User: The target is a SnoaL-like domain-containing protein from Cyclobacterium, possibly just one domain of it: METKQQVFLKRLNEAFANSELEFILDAVTDDIQWTIVGDRVISGKEPFAKSLREMASPQPMKLEIRHMVTHGREAVVEGSMISPEGKNYSFCDIYSFNGFKDPKIKAMKSYVFEI

The starting binder is a nanobody, numbered sequentially along its chain: QVQLQESGGGLVQAGGSLRLSCAASGSISSIRRAGWYRQAPGKEREFVAGISFISWTYYADSVKGRFTISRDNAKNTVYLQMNSLKPEDTAVYYCAVRDTPTTDTLLKEEESYLYWGQGTQVTVSS

In silico complex, binder last:
Amino acid sequence: METKQQVFLKRLNEAFANSELEFILDAVTDDIQWTIVGDRVISGKEPFAKSLREMASPQPMKLEIRHMVTHGREAVVEGSMISPEGKNYSFCDIYSFNGFKDPKIKAMKSYVFEI
Amino acid sequence: QVQLQESGGGLVQAGGSLRLSCAASGSISSIRRAGWYRQAPGKEREFVAGISFISWTYYADSVKGRFTISRDNAKNTVYLQMNSLKPEDTAVYYCAVRDTPTTDTLLKEEESYLYWGQGTQVTVSS
């Protein structure tokens, strides 16, 4: 049985895989902080949008979500993505939400490896 | 201090291929981002390709499908495989790298990179 938060996170990760940028942008706070560990820290909605546009792919990635854990205002999603070029990525994303009613993501921390 | 040395440039006929290499040496712990830029005579230097710490790649539209950036972290080396070369690809090609995480910079932006090579000439004859 999936919670409302788990349903939202599944939909969000599908949006990332399909480059549905407006959905992703509407899902985050204006002061979003996105840390891609080892690579970059993205602070604020405009730099976040610019990074999403650079990362966008005209062809979808194949997504597999293996684990989702939610507790309070925090969540973890773990899985893999296969790019259109056949690159296989394993990821673990930690989310922090701004609240419980109509929550938006205020922080994301991503651990990503190409396998 | 980090030094970058490009190699693999030269003269090639249109339709041909070249593979550029960029070896990083000195006080570098690891390549976190790498990019290739090029500058043709009389033009501004332009982004060609970039690769992030997580191996995400980004390409200029003019080279998509023809060029491939890659790296070998064990050798601290970055590569650019250039296929289906056109006379318009004639330029000096520069390697650029960064060994620390960034804040709010894109792969295509020059401020994303801390160290730059001297350049290698690629000439594509028609």
């Amino acid at each position: 049985m999936e919670t409302k938060q788990q349903v939202f996170l599944k939909r969000l990760n599908e949006a990332f895989a399909n480059s549905e940028l407006e959905f992703i942008l509407d899902a985050v706070t204006d002061d979003i902080q996105w840390t891609i560990v080892g690579d970059r820290v993205i602070s604020g909605k405009e730099p976040f949008a610019k990074s999403l546009r650079e990362m966008a792919s005209p062809q979808p990635m194949k997504l597999e979500i293996r684990h989702m854990v939610t507790h309070g205002r925090e969540a973890v999603v773990e899985g893999s993505m296969i790019s259109p070029e056949g690159k296989n990525y394993s990821f673990c994303d930690i989310y922090s939400f701004n609240g419980f009613k109509d929550p938006k993501i205020k922080a994301m921390k991503s651990y990503v490896f190409e396998i | 201090q980090v030094q970058l040395q490009e190699s693999g440039g030269g003269l090639v006929q249109a339709g041909g291929s070249l593979r550029l290499s960029c070896a990083a040496s000195g006080s570098i712990s690891s390549i976190r981002r790498a990019g290739w830029y090029r500058q043709a005579p009389g033009k501004e230097r332009e982004f060609v390709a970039g690769i992030s710490f997580i191996s995400w790649t980004y390409y200029a539209d003019s080279v998509k499908g023809r060029f491939t950036i890659s790296r070998d972290n064990a050798k601290n080396t970055v590569y650019l495989q250039m296929n289906s070369l056109k006379p318009e690809d004639t330029a000096v090609y520069y390697c650029a790298v960064r060994d620390t995480p960034t804040t709010d910079t894109l792969l295509k932006e020059e401020e994303s990179y801390l160290y730059w090579g001297q350049g290698t000439q690629v000439t594509v004859s028609s």

Reply: Every structure and outcome here comes from computational prediction, with nothing measured in an assay.

User: Binder D104, in CDR3, pairs backbones with target V41, hydrogen-bonds to the S43 backbone and rests against P47. Suppose D104G were present. Would the nanobody be a poorer binder?

Reply: No, it is predicted to be about as good, and the starting design remains the current lead. Glycine keeps only the V41 pairing, which needs no side chain.

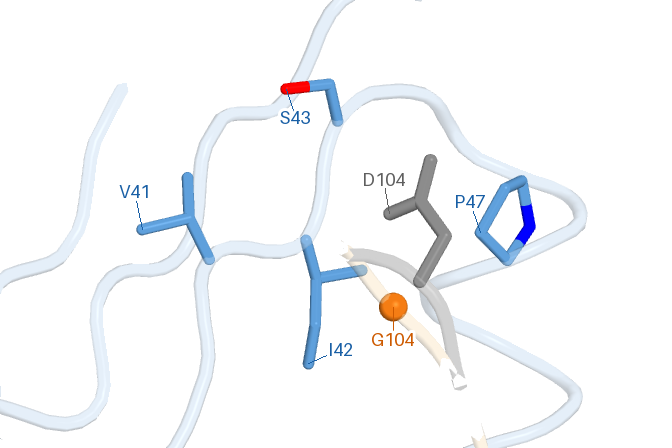
D104G beside target V41, S43 and P47, with the old side chain gray, the new one orange and target residues blue. These views use one predicted model apiece and draw its polar contacts as dashes; some don't hold up in repeat predictions, and the text doesn't count them.

User: Binder L107, in CDR3, lies against target E54 and bonds to it through its backbone. Imagine a variant differing only by L107R. How would its affinity compare?

Reply: Predicted affinity is far lower, so leucine stays. The variant cannot be placed reliably on the target, leaving the cause uncertain, though target R40 might repel arginine.

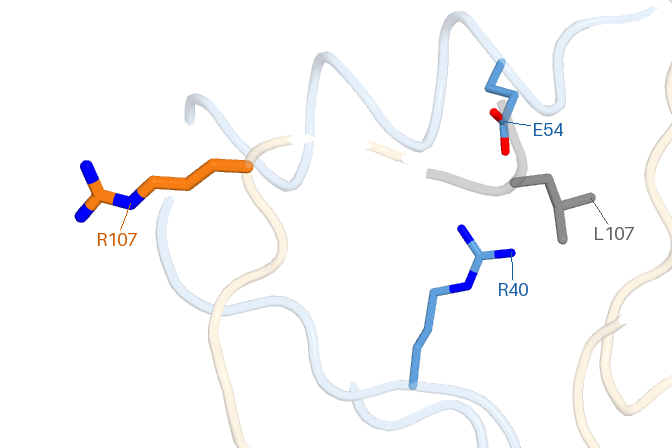
L107R laid onto the earlier design's pose, with target R40 and E54.

User: Back at binder D104, which touches target V41, S43 and P47: tighter or looser binding after D104N?

Reply: Tighter, by prediction, making this the current lead. Asparagine keeps all three contacts, so shedding the negative charge probably helps. With glycine, lost contacts may cancel that benefit.

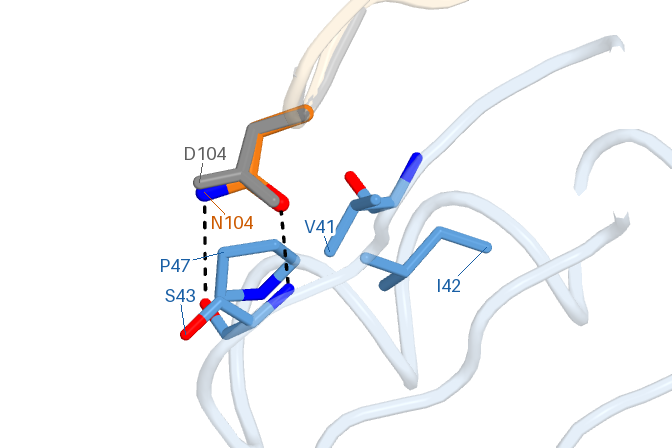
D104N with target V41, S43 and P47.

User: Binder Y58, in CDR2, leans on target E54. Would Y58L make a poorer binder?

Reply: No, a better one is predicted, and it becomes the current lead. Leucine still touches E54, and binder F53 now reaches target V37. The smaller side chain may let CDR2 settle more snugly.

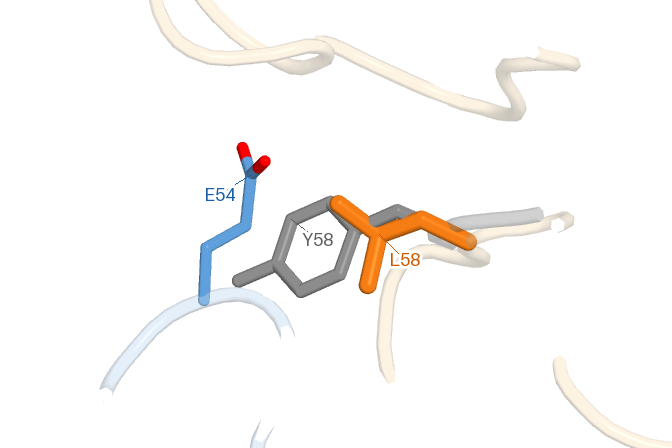
Y58L with target E54.

User: Binder F53, in CDR2, covers target V37, G38 and D39. How would affinity compare with F53G?

Reply: Predicted affinity is comparable, and F53 stays. Glycine loses that packing but makes a backbone hydrogen bond to target D39, which may compensate.

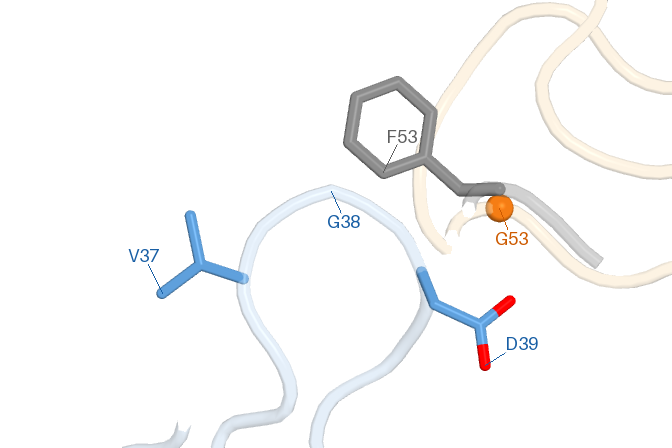
F53G with target V37, G38 and D39.

User: Tighter or looser after F53R, replacing the same ring over target V37, G38 and D39?

Reply: Looser in the model, so it is not kept. Arginine touches G38 and D39 but loses V37 and forms no salt bridge. It may bring a charge to the interface without satisfying it.

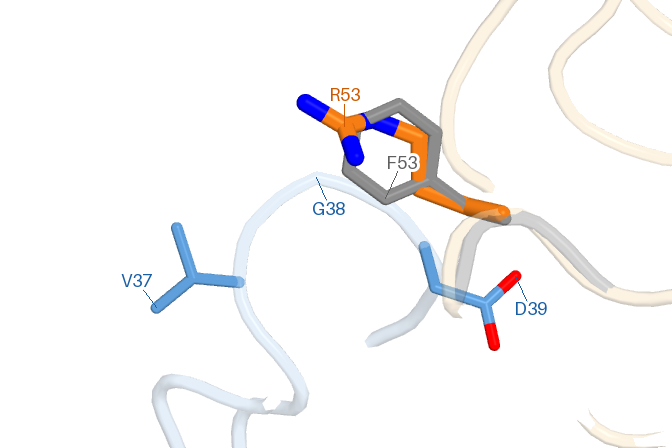
F53R with target V37, G38 and D39.

User: In the current lead, binder L107 contacts target E54 only through a backbone hydrogen bond. Suppose L107N were present. Would binding suffer?

Reply: Yes, it is predicted to, and leucine stays. Asparagine keeps that bond and adds one to target R40. However, binder W56 shifts from target E54 and M55 to M61 and Y89, and binder F53 leaves target V37. That rearrangement may outweigh the new bond.

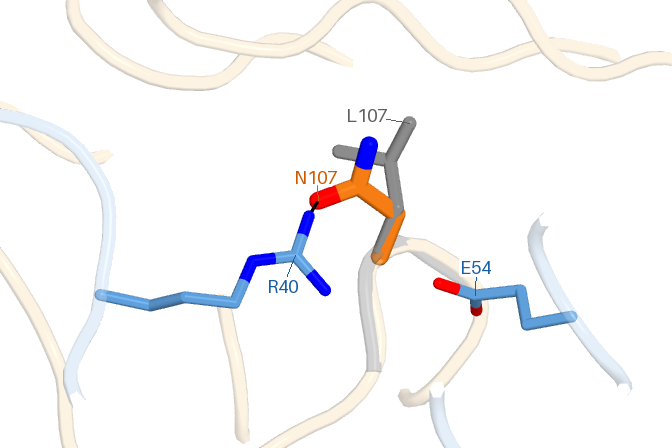
L107N with target R40 and E54.

User: In binder CDR3, T103 grazes target V41, while N104 contacts V41, S43 and P47. Imagine T103R and N104H together. How would affinity compare?

Reply: It is predicted to be far lower, and both are dropped. No dependable binding pose emerges. Larger side chains might disturb the backbone pairing, but neither substitution can be blamed alone.

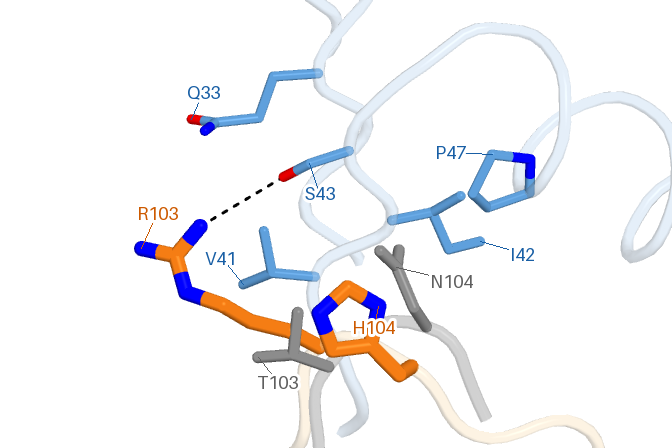
T103R and N104H with target Q33, V41, S43 and P47.

User: Binder I54, in CDR2, nestles against target I36 and V112. Tighter or looser after I54V?

Reply: Neither, really, in the prediction, so I54 stays. Valine reaches both residues, although binder F53 loses target V37. Either branched hydrophobic side chain seems to suit this patch.

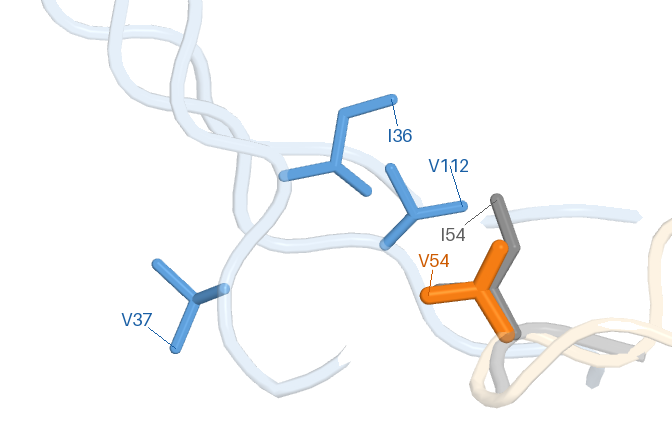
I54V with target I36, V37 and V112.

User: Binder T103 only brushes target V41. Would T103I make a poorer binder?

Reply: No, it is modelled as about equally good, and the current lead stands. Isoleucine also makes only glancing contact, probably too little for its hydrophobicity to matter.

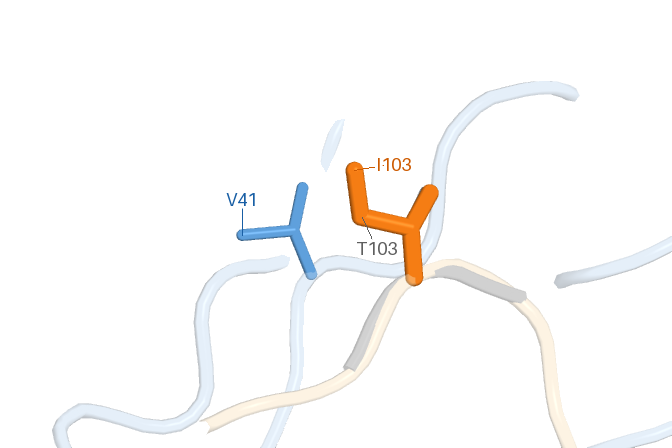
T103I with target V41.

User: Binder R33, in CDR1, forms a salt bridge with target D39 but sits near the like-charged R40. Binder T102, in CDR3, pairs backbones with target D39 and V41 and touches R40. How would affinity compare with R33W plus T102G?

Reply: Predicted affinity is higher, and this variant becomes the current lead. Tryptophan hydrogen-bonds to target D39's side chain and backbone and lies against R40, while glycine keeps the pairing. Binder S52 and the backbones of F53 and I54 also gain bonds to D39, though F53 loses target V37. Less repulsion and a richer bond network plausibly explain the gain, but credit cannot be split between the substitutions.

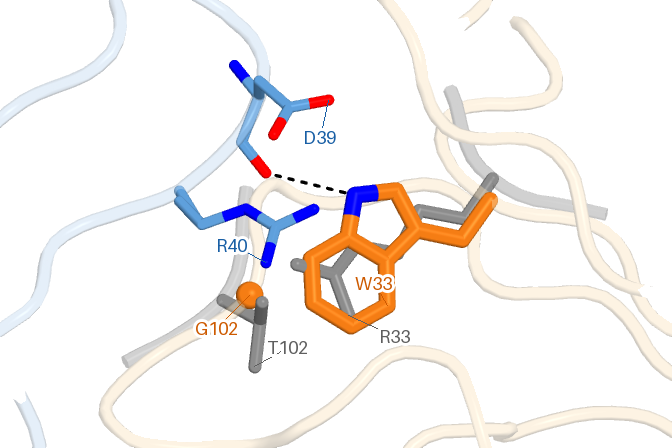
R33W and T102G with target D39 and R40.

User: Binder K108, in CDR3, bonds to target E54 through its backbone. Tighter or looser after K108G?

Reply: Neither is predicted, so K108 stays. Glycine keeps the bond, suggesting the lysine side chain adds little. Binder P101 and G102 lose their contacts with target D39 at no evident cost.

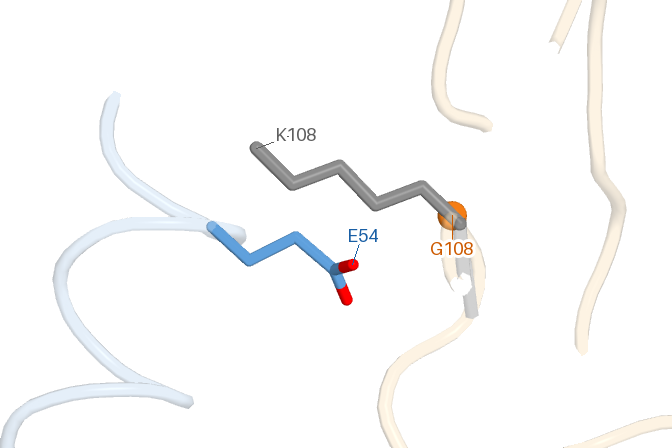
K108G with target E54.

User: Binder N104 still contacts target V41, S43 and P47. Suppose N104T were present. Would the binder be poorer?

Reply: Yes, according to the prediction, and asparagine stays. Threonine keeps V41 and P47 but loses the S43 bond, perhaps because its polar group has less reach. Binder I54 and S55 also lose hydrogen bonds to target D39 and E114 respectively, and binder P101 leaves D39.

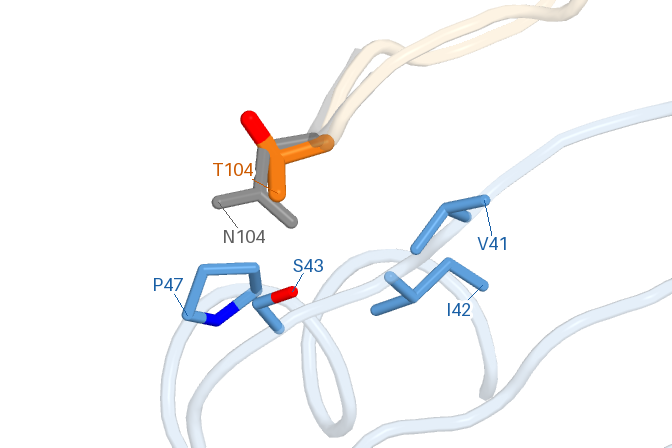
N104T with target V41, S43 and P47.

User: Binder L107 retains its backbone bond to target E54. Imagine only L107P changed. How would affinity compare?

Reply: Computed affinity is lower, so leucine stays. Proline touches target R40 and E54 but lacks a backbone NH, and the bond disappears. Binder I54 also loses target D39. Binder W56 gains target Y89 and binder E109 forms a salt bridge with target K50, apparently without compensating. Since asparagine keeps the E54 bond and also fares worse, leucine itself probably helps shape the loop.

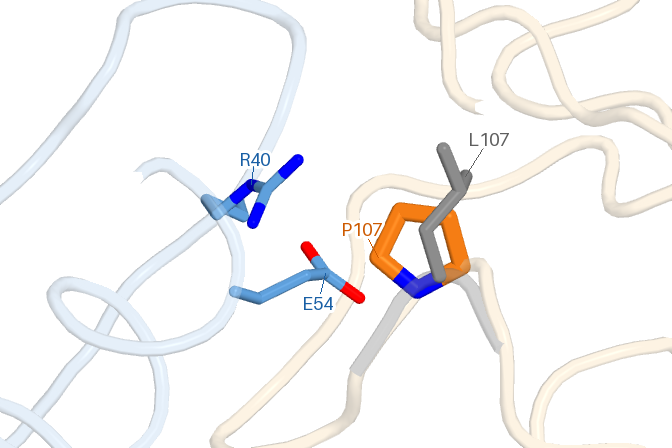
L107P with target R40 and E54.

User: Binder G102 pairs backbones with target D39 and V41. Tighter or looser after G102N?

Reply: Predicted binding hardly changes, and G102 stays. The pairing survives, so glycine seems not to be essential. Binder E109 gains a salt bridge with target K50, while binder P101 loses target D39.

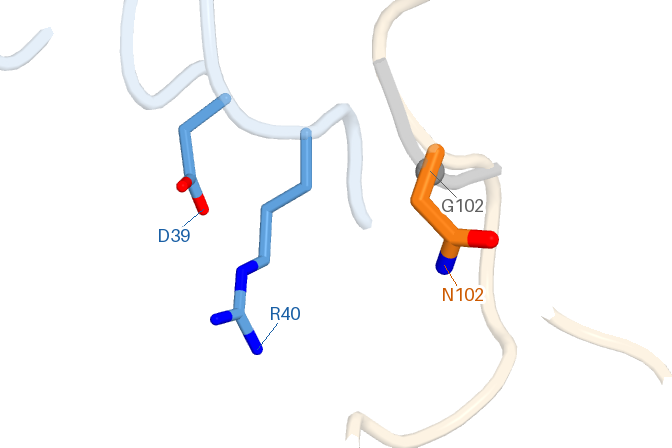
G102N with target D39 and R40.

User: Binder F53 now lies against target G38 and D39, with a backbone bond to D39. Would F53Y make a poorer binder?

Reply: No, it is expected to be about as good, and F53 stays. Tyrosine makes the same contacts, and its hydroxyl finds no partner on the target.

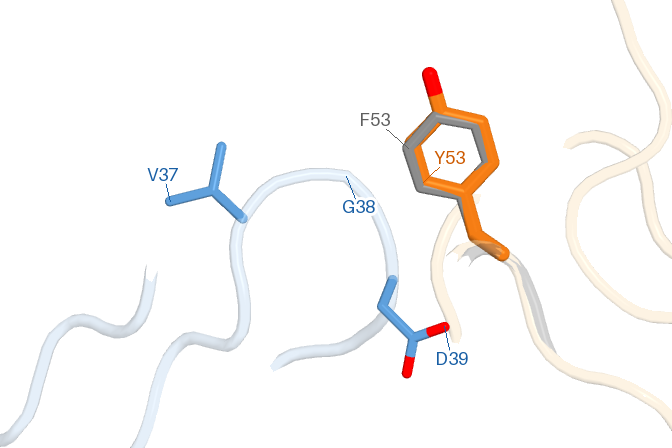
F53Y with target V37, G38 and D39.

User: Which design is best overall?

Reply: The one carrying R33W, Y58L, T102G and D104N, predicted to bind far better than the start, with a confidently modelled interface: QVQLQESGGGLVQAGGSLRLSCAASGSISSIRWAGWYRQAPGKEREFVAGISFISWTLYADSVKGRFTISRDNAKNTVYLQMNSLKPEDTAVYYCAVRDTPGTNTLLKEEESYLYWGQGTQVTVSS

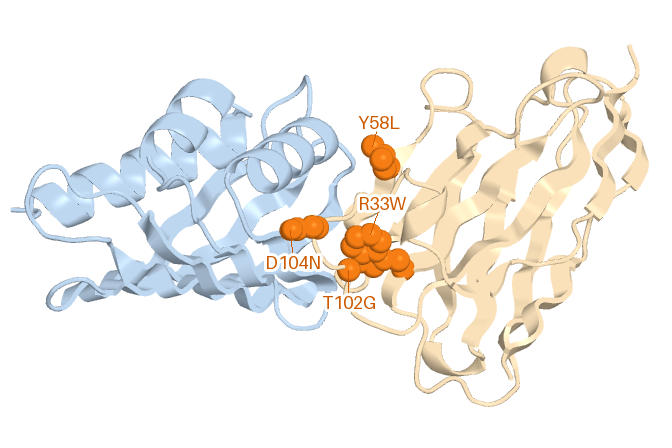
The final complex, with the target pale blue, the binder pale orange and side chains that differ from the start as orange spheres.

User: What does this target want from a binder?

Reply: The predictions favor a hydrogen-bond network around target D39, supplied by binder W33, S52 and the CDR2 backbone, with CDR3 positions 102 and 104 pairing backbones along target D39 and V41. They favor tryptophan at binder 33, seen only together with T102G, and neutral asparagine at 104 to reach target S43.

Binder 54 suits isoleucine or valine against target I36 and V112. Around target E54, leucine is favored at binder 58 and 107. Binder R32, S55, W56 and L106 also make contacts, but no variant tests them. Binder 53, 102, 103 and 108 tolerate some change.

The predictions argue against arginine at binder 53, threonine at 104, T103R combined with N104H, and arginine, asparagine or proline at 107.